Side-chain changes in a minibinder against a bacterial DUF6265 protein

The target, a bacterial DUF6265 domain-containing protein or one domain of it: MKTFIIIAFILKGFVLTTNAYTQSEKELEPKLENITWISGNWKGEAFGGQTEENWSKPSGGSMMATFKLINDGSVTFYEIEVIREVNNTLVLQLKHFNNKLEGWETKDETVDFPLKRITKNKVEFEGMTFENISPNEMNVYVGVKHKDGTVETVKFNYKRDKCN

The starting binder, a helical chain of 68 residues: RRFRKENLTVPEIFDEAMELMDEGLPDEAADFVEEQNKEKNSKDLLLLLAFIFGYHFGDDEFYERFLR

A model of the two together, with the target as the first chain:
């Protein structure tokens, strides 16, 4: 009889811990209005170079961005990105362009990142996560799959360029 | 050529890889970077490959082929 009482106490402890974690990450609707903190002009560093990323405010069911990587004072490549509301979810889509604005993808081809979920301070796409740190700081996390199936996370720390 | 090592810097290796990507030769770009990275052991080059190929293809099969 006493053994069953000990088991019940342990289970209650686990339940309380699990509930606390669950309540801290409430999921939001897949709407652009819940990710407006991404909009603005951002500067960071990645891949041994400097990065710039500029996001529009939501309009027409879309947010649009430009990205560039700068090495040794010159642009290496650009990206054009959109986040679209479609089929009651979001998708991030992009195309790559060389430094002469010649595209890699064909006219019908895009690189697509479906939404996984939105919480108050995170937008998680498949392979890319945006994290709201403060009004002037954002992280972007990129998952890199290794050949053994493990994922390494790369953190891009963006500072908001002066917009005001 | 990929055998001929000219003590390329990380930015120079990147530029050559991007030129191969621009020519529609992503397999060749990945092979070149991997070969150069045997000597450099650069985390930046490895992550750049994952960033470009992860975005470019959105295809786990290609990603596994070059990062497995």
């Amino acid at each position: 009889m006493k053994t069953f009482i000990i088991i019940a106490f342990i289970l209650k402890g686990f339940v309380l811990t699990t509930n606390a974690y669950t309540q801290s990450e409430k999921e939001l609707e897949p709407k652009l209005e819940n990710i407006t903190w991404i909009s603005g002009n951002w500067k960071g560093e990645a891949f041994g170079g400097q990065t710039e990323e500029n996001w529009s405010k939501p309009s027409g069911g879309s947010m649009m961005a430009t990205f560039k990587l700068i090495n040794d004072g010159s642009v290496t490549f650009y990206e054009i990105e959109v986040i679209r509301e479609v089929n009651n979810t979001l998708v991030l889509q992009l195309k790559h362009f060389n430094n002469k604005l010649e595209g890699w993808e064909t006219k019908d081809e895009t690189v697509d990142f479906p939404l996984k979920r939105i919480t108050k301070n995170k937008v998680e796409f498949e392979g890319m996560t945006f994290e709201n740190i403060s009004p002037n700081e954002m992280n972007v996390y990129v998952g890199v799959k290794h050949k053994d199936g493990t994922v390494e996370t790369v953190k891009f720390n963006y500072k908001r360029d002066k917009c005001n | 050529r990929r055998f001929r090592k000219e003590n390329l810097t990380v930015p120079e290796i990147f530029d050559e890889a991007m030129e191969l990507m621009d020519e529609g030769l992503p397999d060749e770009a990945a092979d070149f970077v991997e070969e150069q990275n045997k000597e450099k052991n650069s985390k930046d080059l490895l992550l750049l490959l994952a960033f470009i190929f992860g975005y470019h293809f959105g295809d786990d099969e290609f990603y596994e082929r070059f990062l497995r």

The site spanned several target strands and their loops. Binder helix 1 lay against target Leu69, Thr76, Phe77 and Trp104, while helix 3 covered target Phe47, Phe77 and Val142 and also reached Trp104. All structures and binding outcomes here were computed, not measured. Each mutant was compared with the parent sequence, the best binder up to that point.

With Glu19Asp + Asp44Glu, predicted engagement of the target waned. Binder Glu19 had no steady contact, but Asp44, in helix 3, had packed on target Phe47 and hydrogen-bonded to the Gly48 backbone. Longer glutamate may have fitted that loop poorly, although the mutant's placement was uncertain.

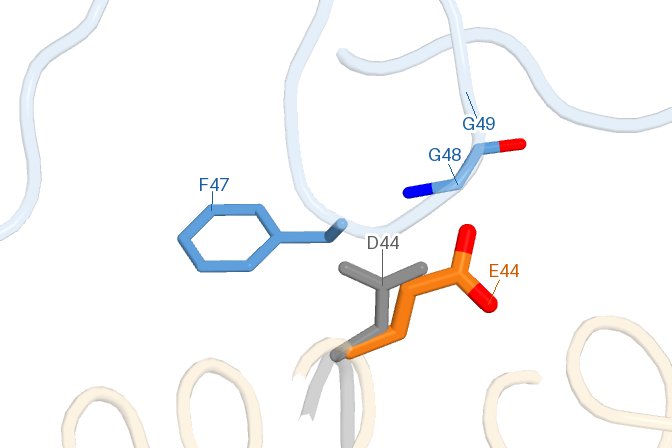
Asp44Glu overlaid on the parent pose near target Phe47 and Gly48, with the old side chain gray, the new one orange and target residues blue. Dashes in these pictures mark polar contacts in a single prediction; the discussion ignores those that don't recur across predictions.

If Val10Thr was introduced, binding was expected to improve, and this mutant became the parent. In helix 1, valine had made no steady contact, whereas threonine grazed target Asn71, a polar neighbor that may suit its hydroxyl. The pose shifted, bringing binder Leu48 onto target Phe77 and binder Phe53 onto target Trp104.

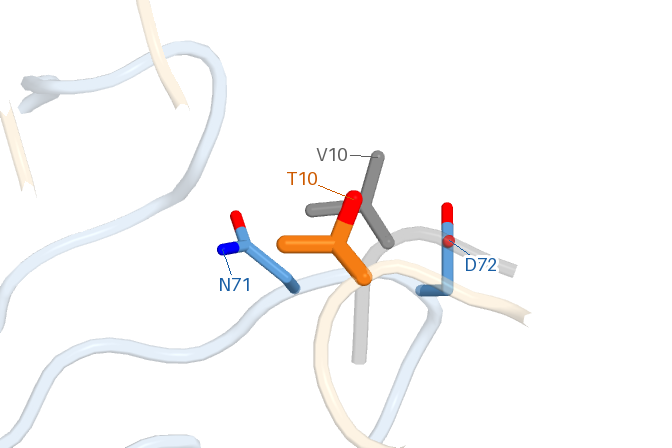
Val10Thr near target Asn71 and Asp72, with the old binder overlaid on the new pose.

Thr10Val + Asp44Val + Phe57Met seemed strongly unfavorable to predicted binding. No reliable pose emerged. The mutations undid the previous gain, removed Asp44's hydrogen-bonding group and replaced a ring that had rested on target Trp104 and Glu105, so blame could not be apportioned.

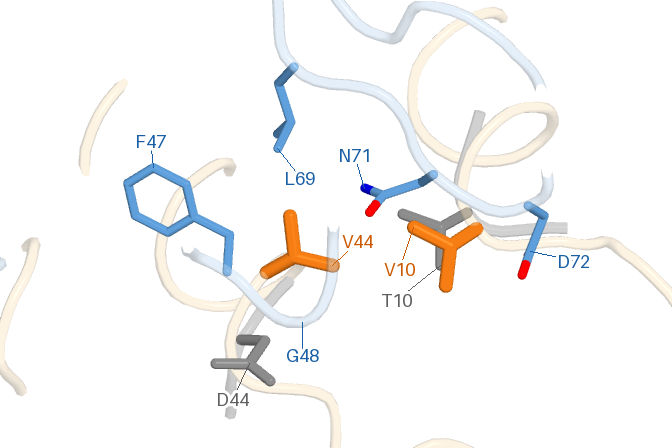
Asp44Val and Thr10Val on the parent pose, near target Phe47, Gly48, Asn71 and Asp72.

With Thr9Asn, the target was predicted to be held more weakly, and the pose was uncertain. Binder Thr9, in the loop before helix 1, had no steady target contact, so the contacts offered no explanation.

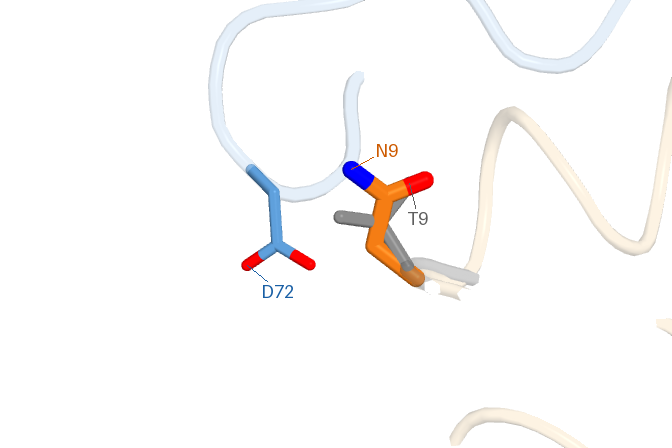
Thr9Asn on the parent pose, near target Asp72.

For Thr9Ile + Ile52Lys, modelled engagement declined, without a dependable pose. Binder Ile52, in helix 3, had packed on target Phe77. Placing a charge against that ring was plausibly costly, though the loss of Thr9 may also have mattered.

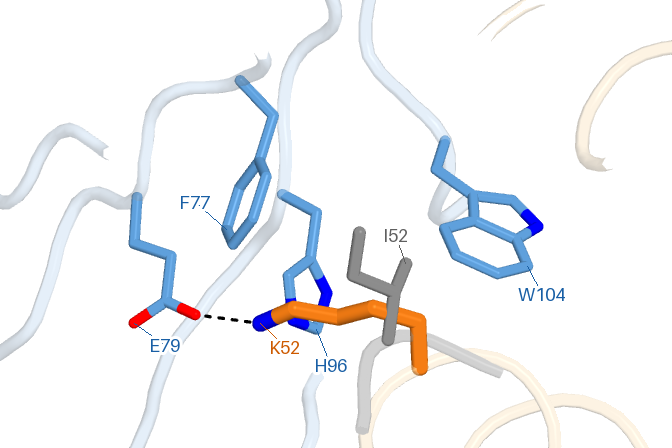
Ile52Lys near target Phe77, His96 and Trp104.

If Asp44Ile was introduced alone, binding was expected to weaken. The mutant could not be placed with confidence, but it isolated position 44. A branched, nonpolar side chain apparently suited the target's Phe47–Gly48 loop less well than aspartate, which had hydrogen-bonded there.

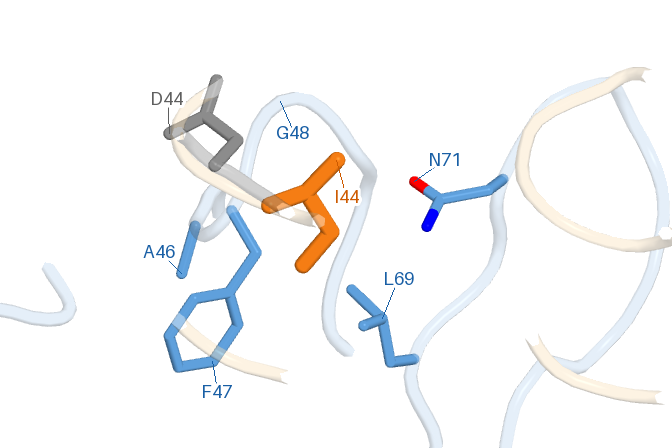
Asp44Ile on the parent pose, near target Phe47 and Gly48.

Phe53Val + Arg65Leu appeared highly detrimental to computed binding, leaving the pose unresolved. Binder Phe53 had packed on target Trp104, and Arg65, in helix 4, had formed a salt bridge with target Glu109. Losing the ring, the charge or both could have been responsible.

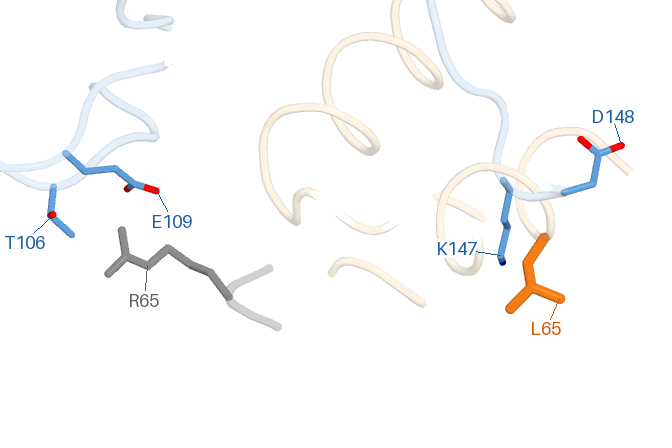
Arg65Leu on the parent pose, near target Thr106 and Glu109.

With Phe14Lys + Leu47Ile, the predicted hold was much weaker and no trustworthy pose was found. Binder Phe14 had covered target Thr76 and Phe77, and binder Leu47 had met target Phe47, Glu152 and Val154. Exchanging a ring for a charge was the more drastic change, but it was not tested alone.

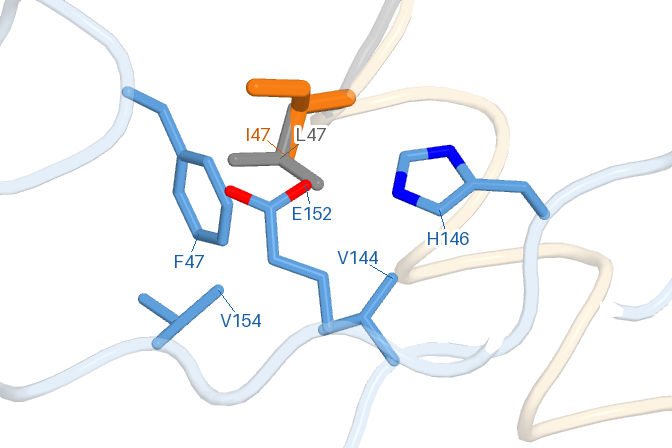
Leu47Ile near target Phe47, Glu152 and Val154.

For Glu19Gln + Phe66Tyr, predicted engagement fell, and placement was doubtful. Glutamine lacked the charge for binder Glu19's salt bridge with target Lys100, while tyrosine added a hydroxyl to a helix 4 ring that had packed on target Trp104. Either might have hurt.

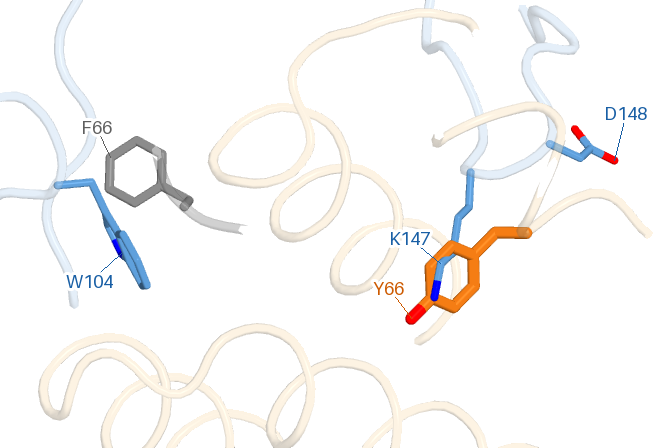
Phe66Tyr on the parent pose, near target Trp104.

If Tyr55Phe + Asp59Ser was introduced, binding was expected to weaken sharply, with no credible pose. Binder Tyr55 had packed on target Phe113, Gly127 and Gly143 and hydrogen-bonded to the Gly127 backbone. Its hydroxyl may have mattered in that pose, though loop residue Asp59, which had no steady contact, changed too.

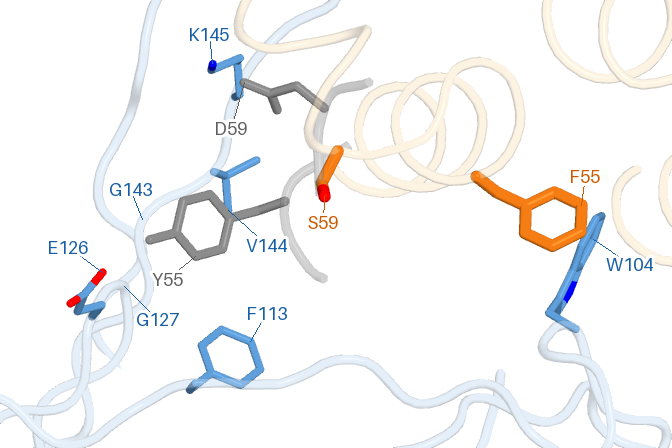
Tyr55Phe and Asp59Ser on the parent pose, near target Phe113, Gly127 and Gly143.

Leu48Gln seemed favorable to predicted binding and was carried forward. This helix 3 position kept target Phe47 and Leu69 but left Phe77. The pose shifted: binder Thr10 now hydrogen-bonded to target Asp72 through both side chain and backbone, and binder Asp22 escaped the like charge of target Glu102. The benefit may have come from this repositioning more than from glutamine's own contacts.

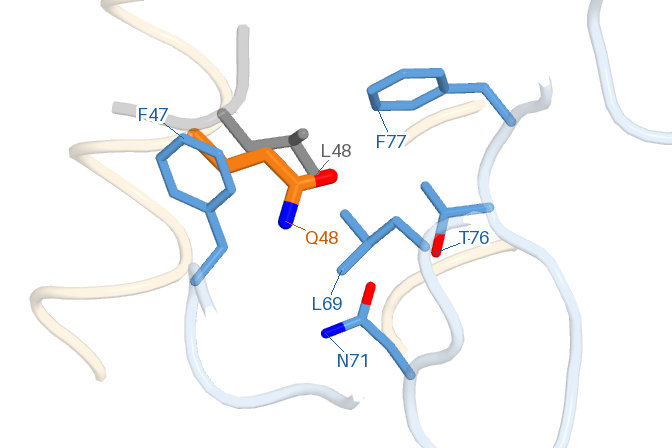
Leu48Gln near target Phe47, Leu69 and Phe77.

With Asp44Gly + Gly54Leu, the target was predicted to be held more tightly, and both mutations were kept. Glycine only brushed target Phe47 and Gly48, while leucine gave helix 3 new packing on target Val144 and His146. Binder Tyr63 also gained a hydrogen bond to target Glu152. These additions may have outweighed the lighter contact at 44.

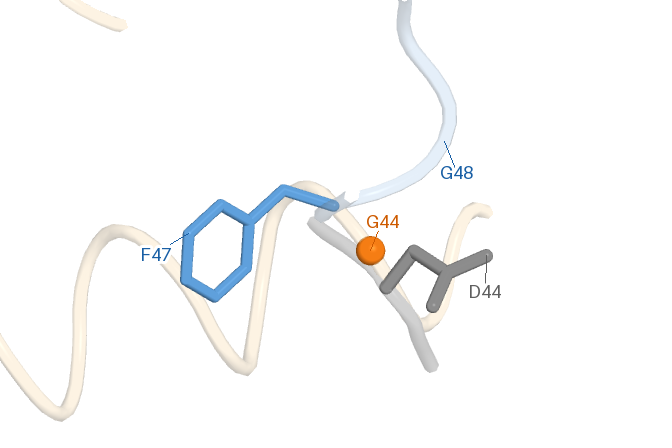
Asp44Gly near target Phe47 and Gly48.

For Pro11Ala, modelled engagement diminished. Proline, early in helix 1, had packed on target Asn71, Val75 and Thr76, whereas alanine only skimmed Ser74, Val75 and Asn99. Binder Thr10's backbone bond and Lys40's salt bridge to target Asp72 vanished, as did binder Asp15's bond to target Asn99. The rigid ring probably helped seat this end of the helix.

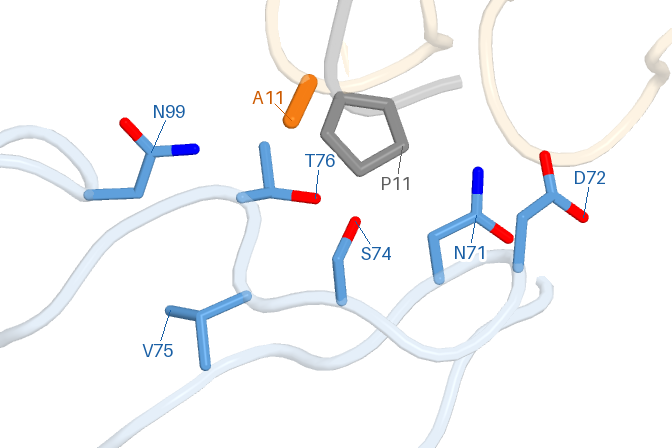
Pro11Ala near target Asn71, Val75 and Thr76.

If Gly44Arg + Leu45Met was introduced, binding was expected to deteriorate greatly, and no secure pose emerged. Both original residues had lain lightly against target Phe47. Arginine may have crowded that loop, although methionine's share was unknown.

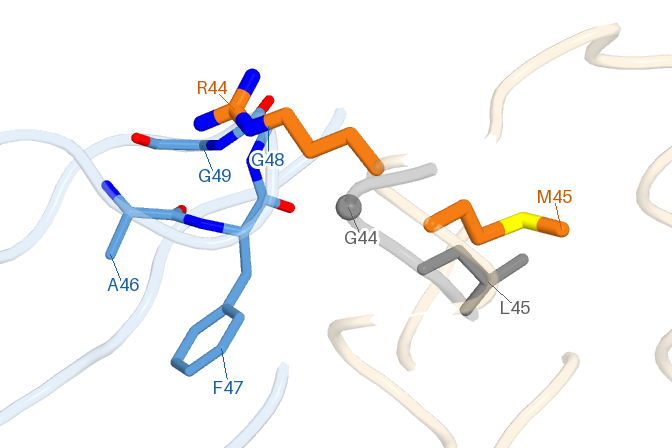
Gly44Arg and Leu45Met on the parent pose, near target Phe47 and Gly48.

Leu47Asp + Phe51Tyr appeared unfavorable to computed binding. Aspartate still met target Phe47, but binder residue 51, in mid-helix 3, lost target Phe47, Glu152 and Val154, keeping only Val144. The added hydroxyl may have been unwelcome on this largely nonpolar patch. Binder Glu64 also approached the like-charged target Asp148.

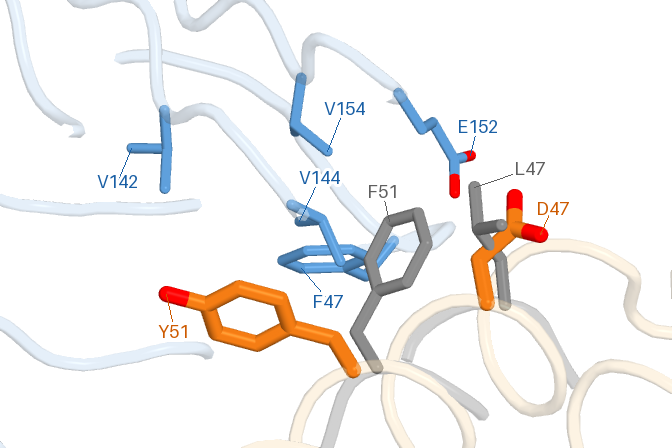
Phe51Tyr and Leu47Asp near target Phe47, Val144 and Val154.

With Gly44Asp + Leu54Gln, the predicted hold tightened, giving a new parent. Aspartate restored packing on target Phe47 and Gly48. Glutamine retained target Val144 and His146 and added a hydrogen bond to the Lys145 backbone, which leucine's side chain could not make. Binder Phe51 also gained target Val142 and Gly143. Neither mutation could be credited alone.

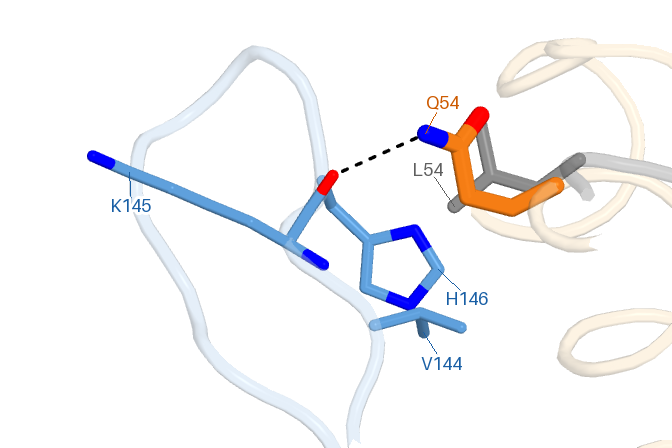
Leu54Gln near target Val144, Lys145 and His146.

For Asp15Asn + Asp44Gly + Gln48Leu, predicted engagement intensified, and all three were retained. Asparagine preserved helix 1's hydrogen bond to target Asn99, glycine again skimmed the target's Phe47–Gly48 loop, and leucine added target Phe77 to its Phe47 contact. Two mutations reversed changes from earlier improvements, suggesting that their value depended on the surrounding sequence.

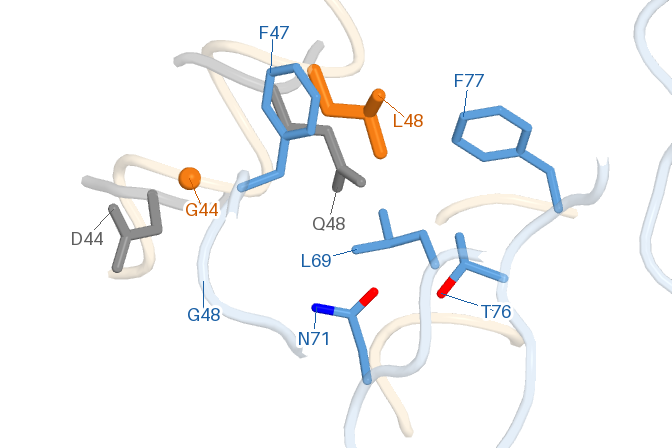
Gln48Leu and Asp44Gly near target Phe47, Gly48 and Phe77.

If Leu47Glu + Tyr55Leu was introduced, binding was expected to improve, and both were adopted. Glutamate still packed on target Phe47, presumably through its methylene groups. Binder residue 55, no longer hydrogen-bonded to target Gly127 even in the parent, traded target His96 and Val111 for Val144. Binder Gln54 regained that valine, and binder Asp60 hydrogen-bonded to target His146. The smaller leucine may have let the helix settle closer, though it was not tested separately.

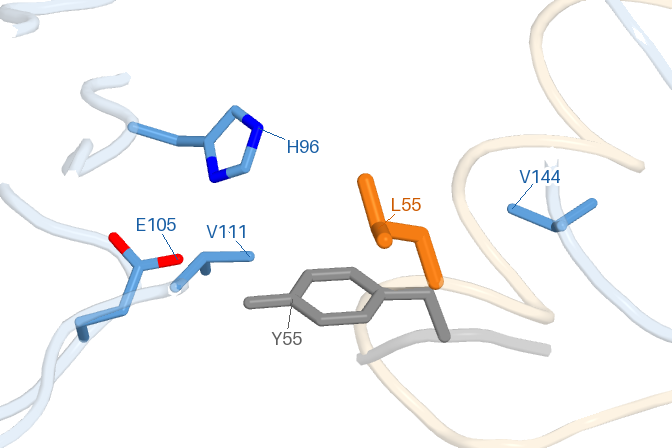
Tyr55Leu near target His96, Val111 and Val144.

That mutant was the best overall, with a confidently modelled interface and far better predicted binding than the start. It carried Val10Thr + Asp15Asn + Asp44Gly + Leu47Glu + Gly54Gln + Tyr55Leu.

Its sequence: RRFRKENLTTPEIFNEAMELMDEGLPDEAADFVEEQNKEKNSKGLLELLAFIFQLHFGDDEFYERFLR

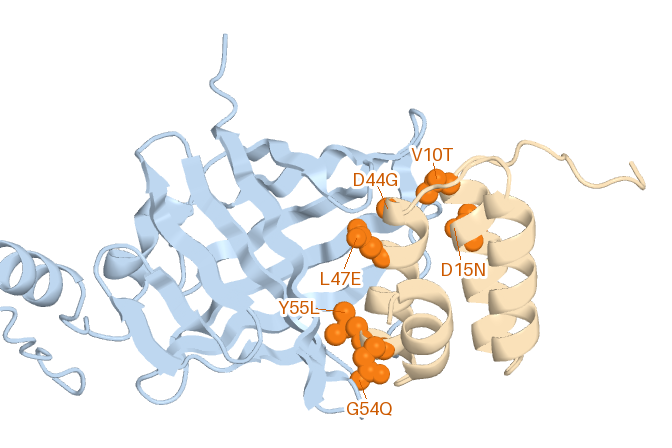
The whole final complex, with the target pale blue, the binder pale orange and side chains that differ from the start as orange spheres.

The predictions favored a nonpolar center with polar anchors around it. In the center, binder Phe14 covered target Thr76, Phe77 and Trp104, Met18 and Ile52 also met that tryptophan, and Phe51 spanned target Phe47, Val142, Val144 and Val154, flanked by leucines at 48 and 55. At one edge, the favored residues were a hydrogen-bonding threonine at binder position 10, a rigid proline at 11 and Lys40, all near the target's Asn71–Asp72 segment, with Asn15 bonding to target Asn99. At the other, binder Gln54 and Asp60 bonded to target Lys145 through Lys147, and binder Arg68 paired with target Asp148.

Binder position 44 fared best as glycine or aspartate, while 47 tolerated glutamate. The predictions argued against replacing Thr9 with asparagine, shrinking Pro11 or putting isoleucine at 44. Less certainly, because other mutations accompanied them, they discouraged other large or branched residues at 44, lysine at 14 or 52, and a hydroxyl on Phe51.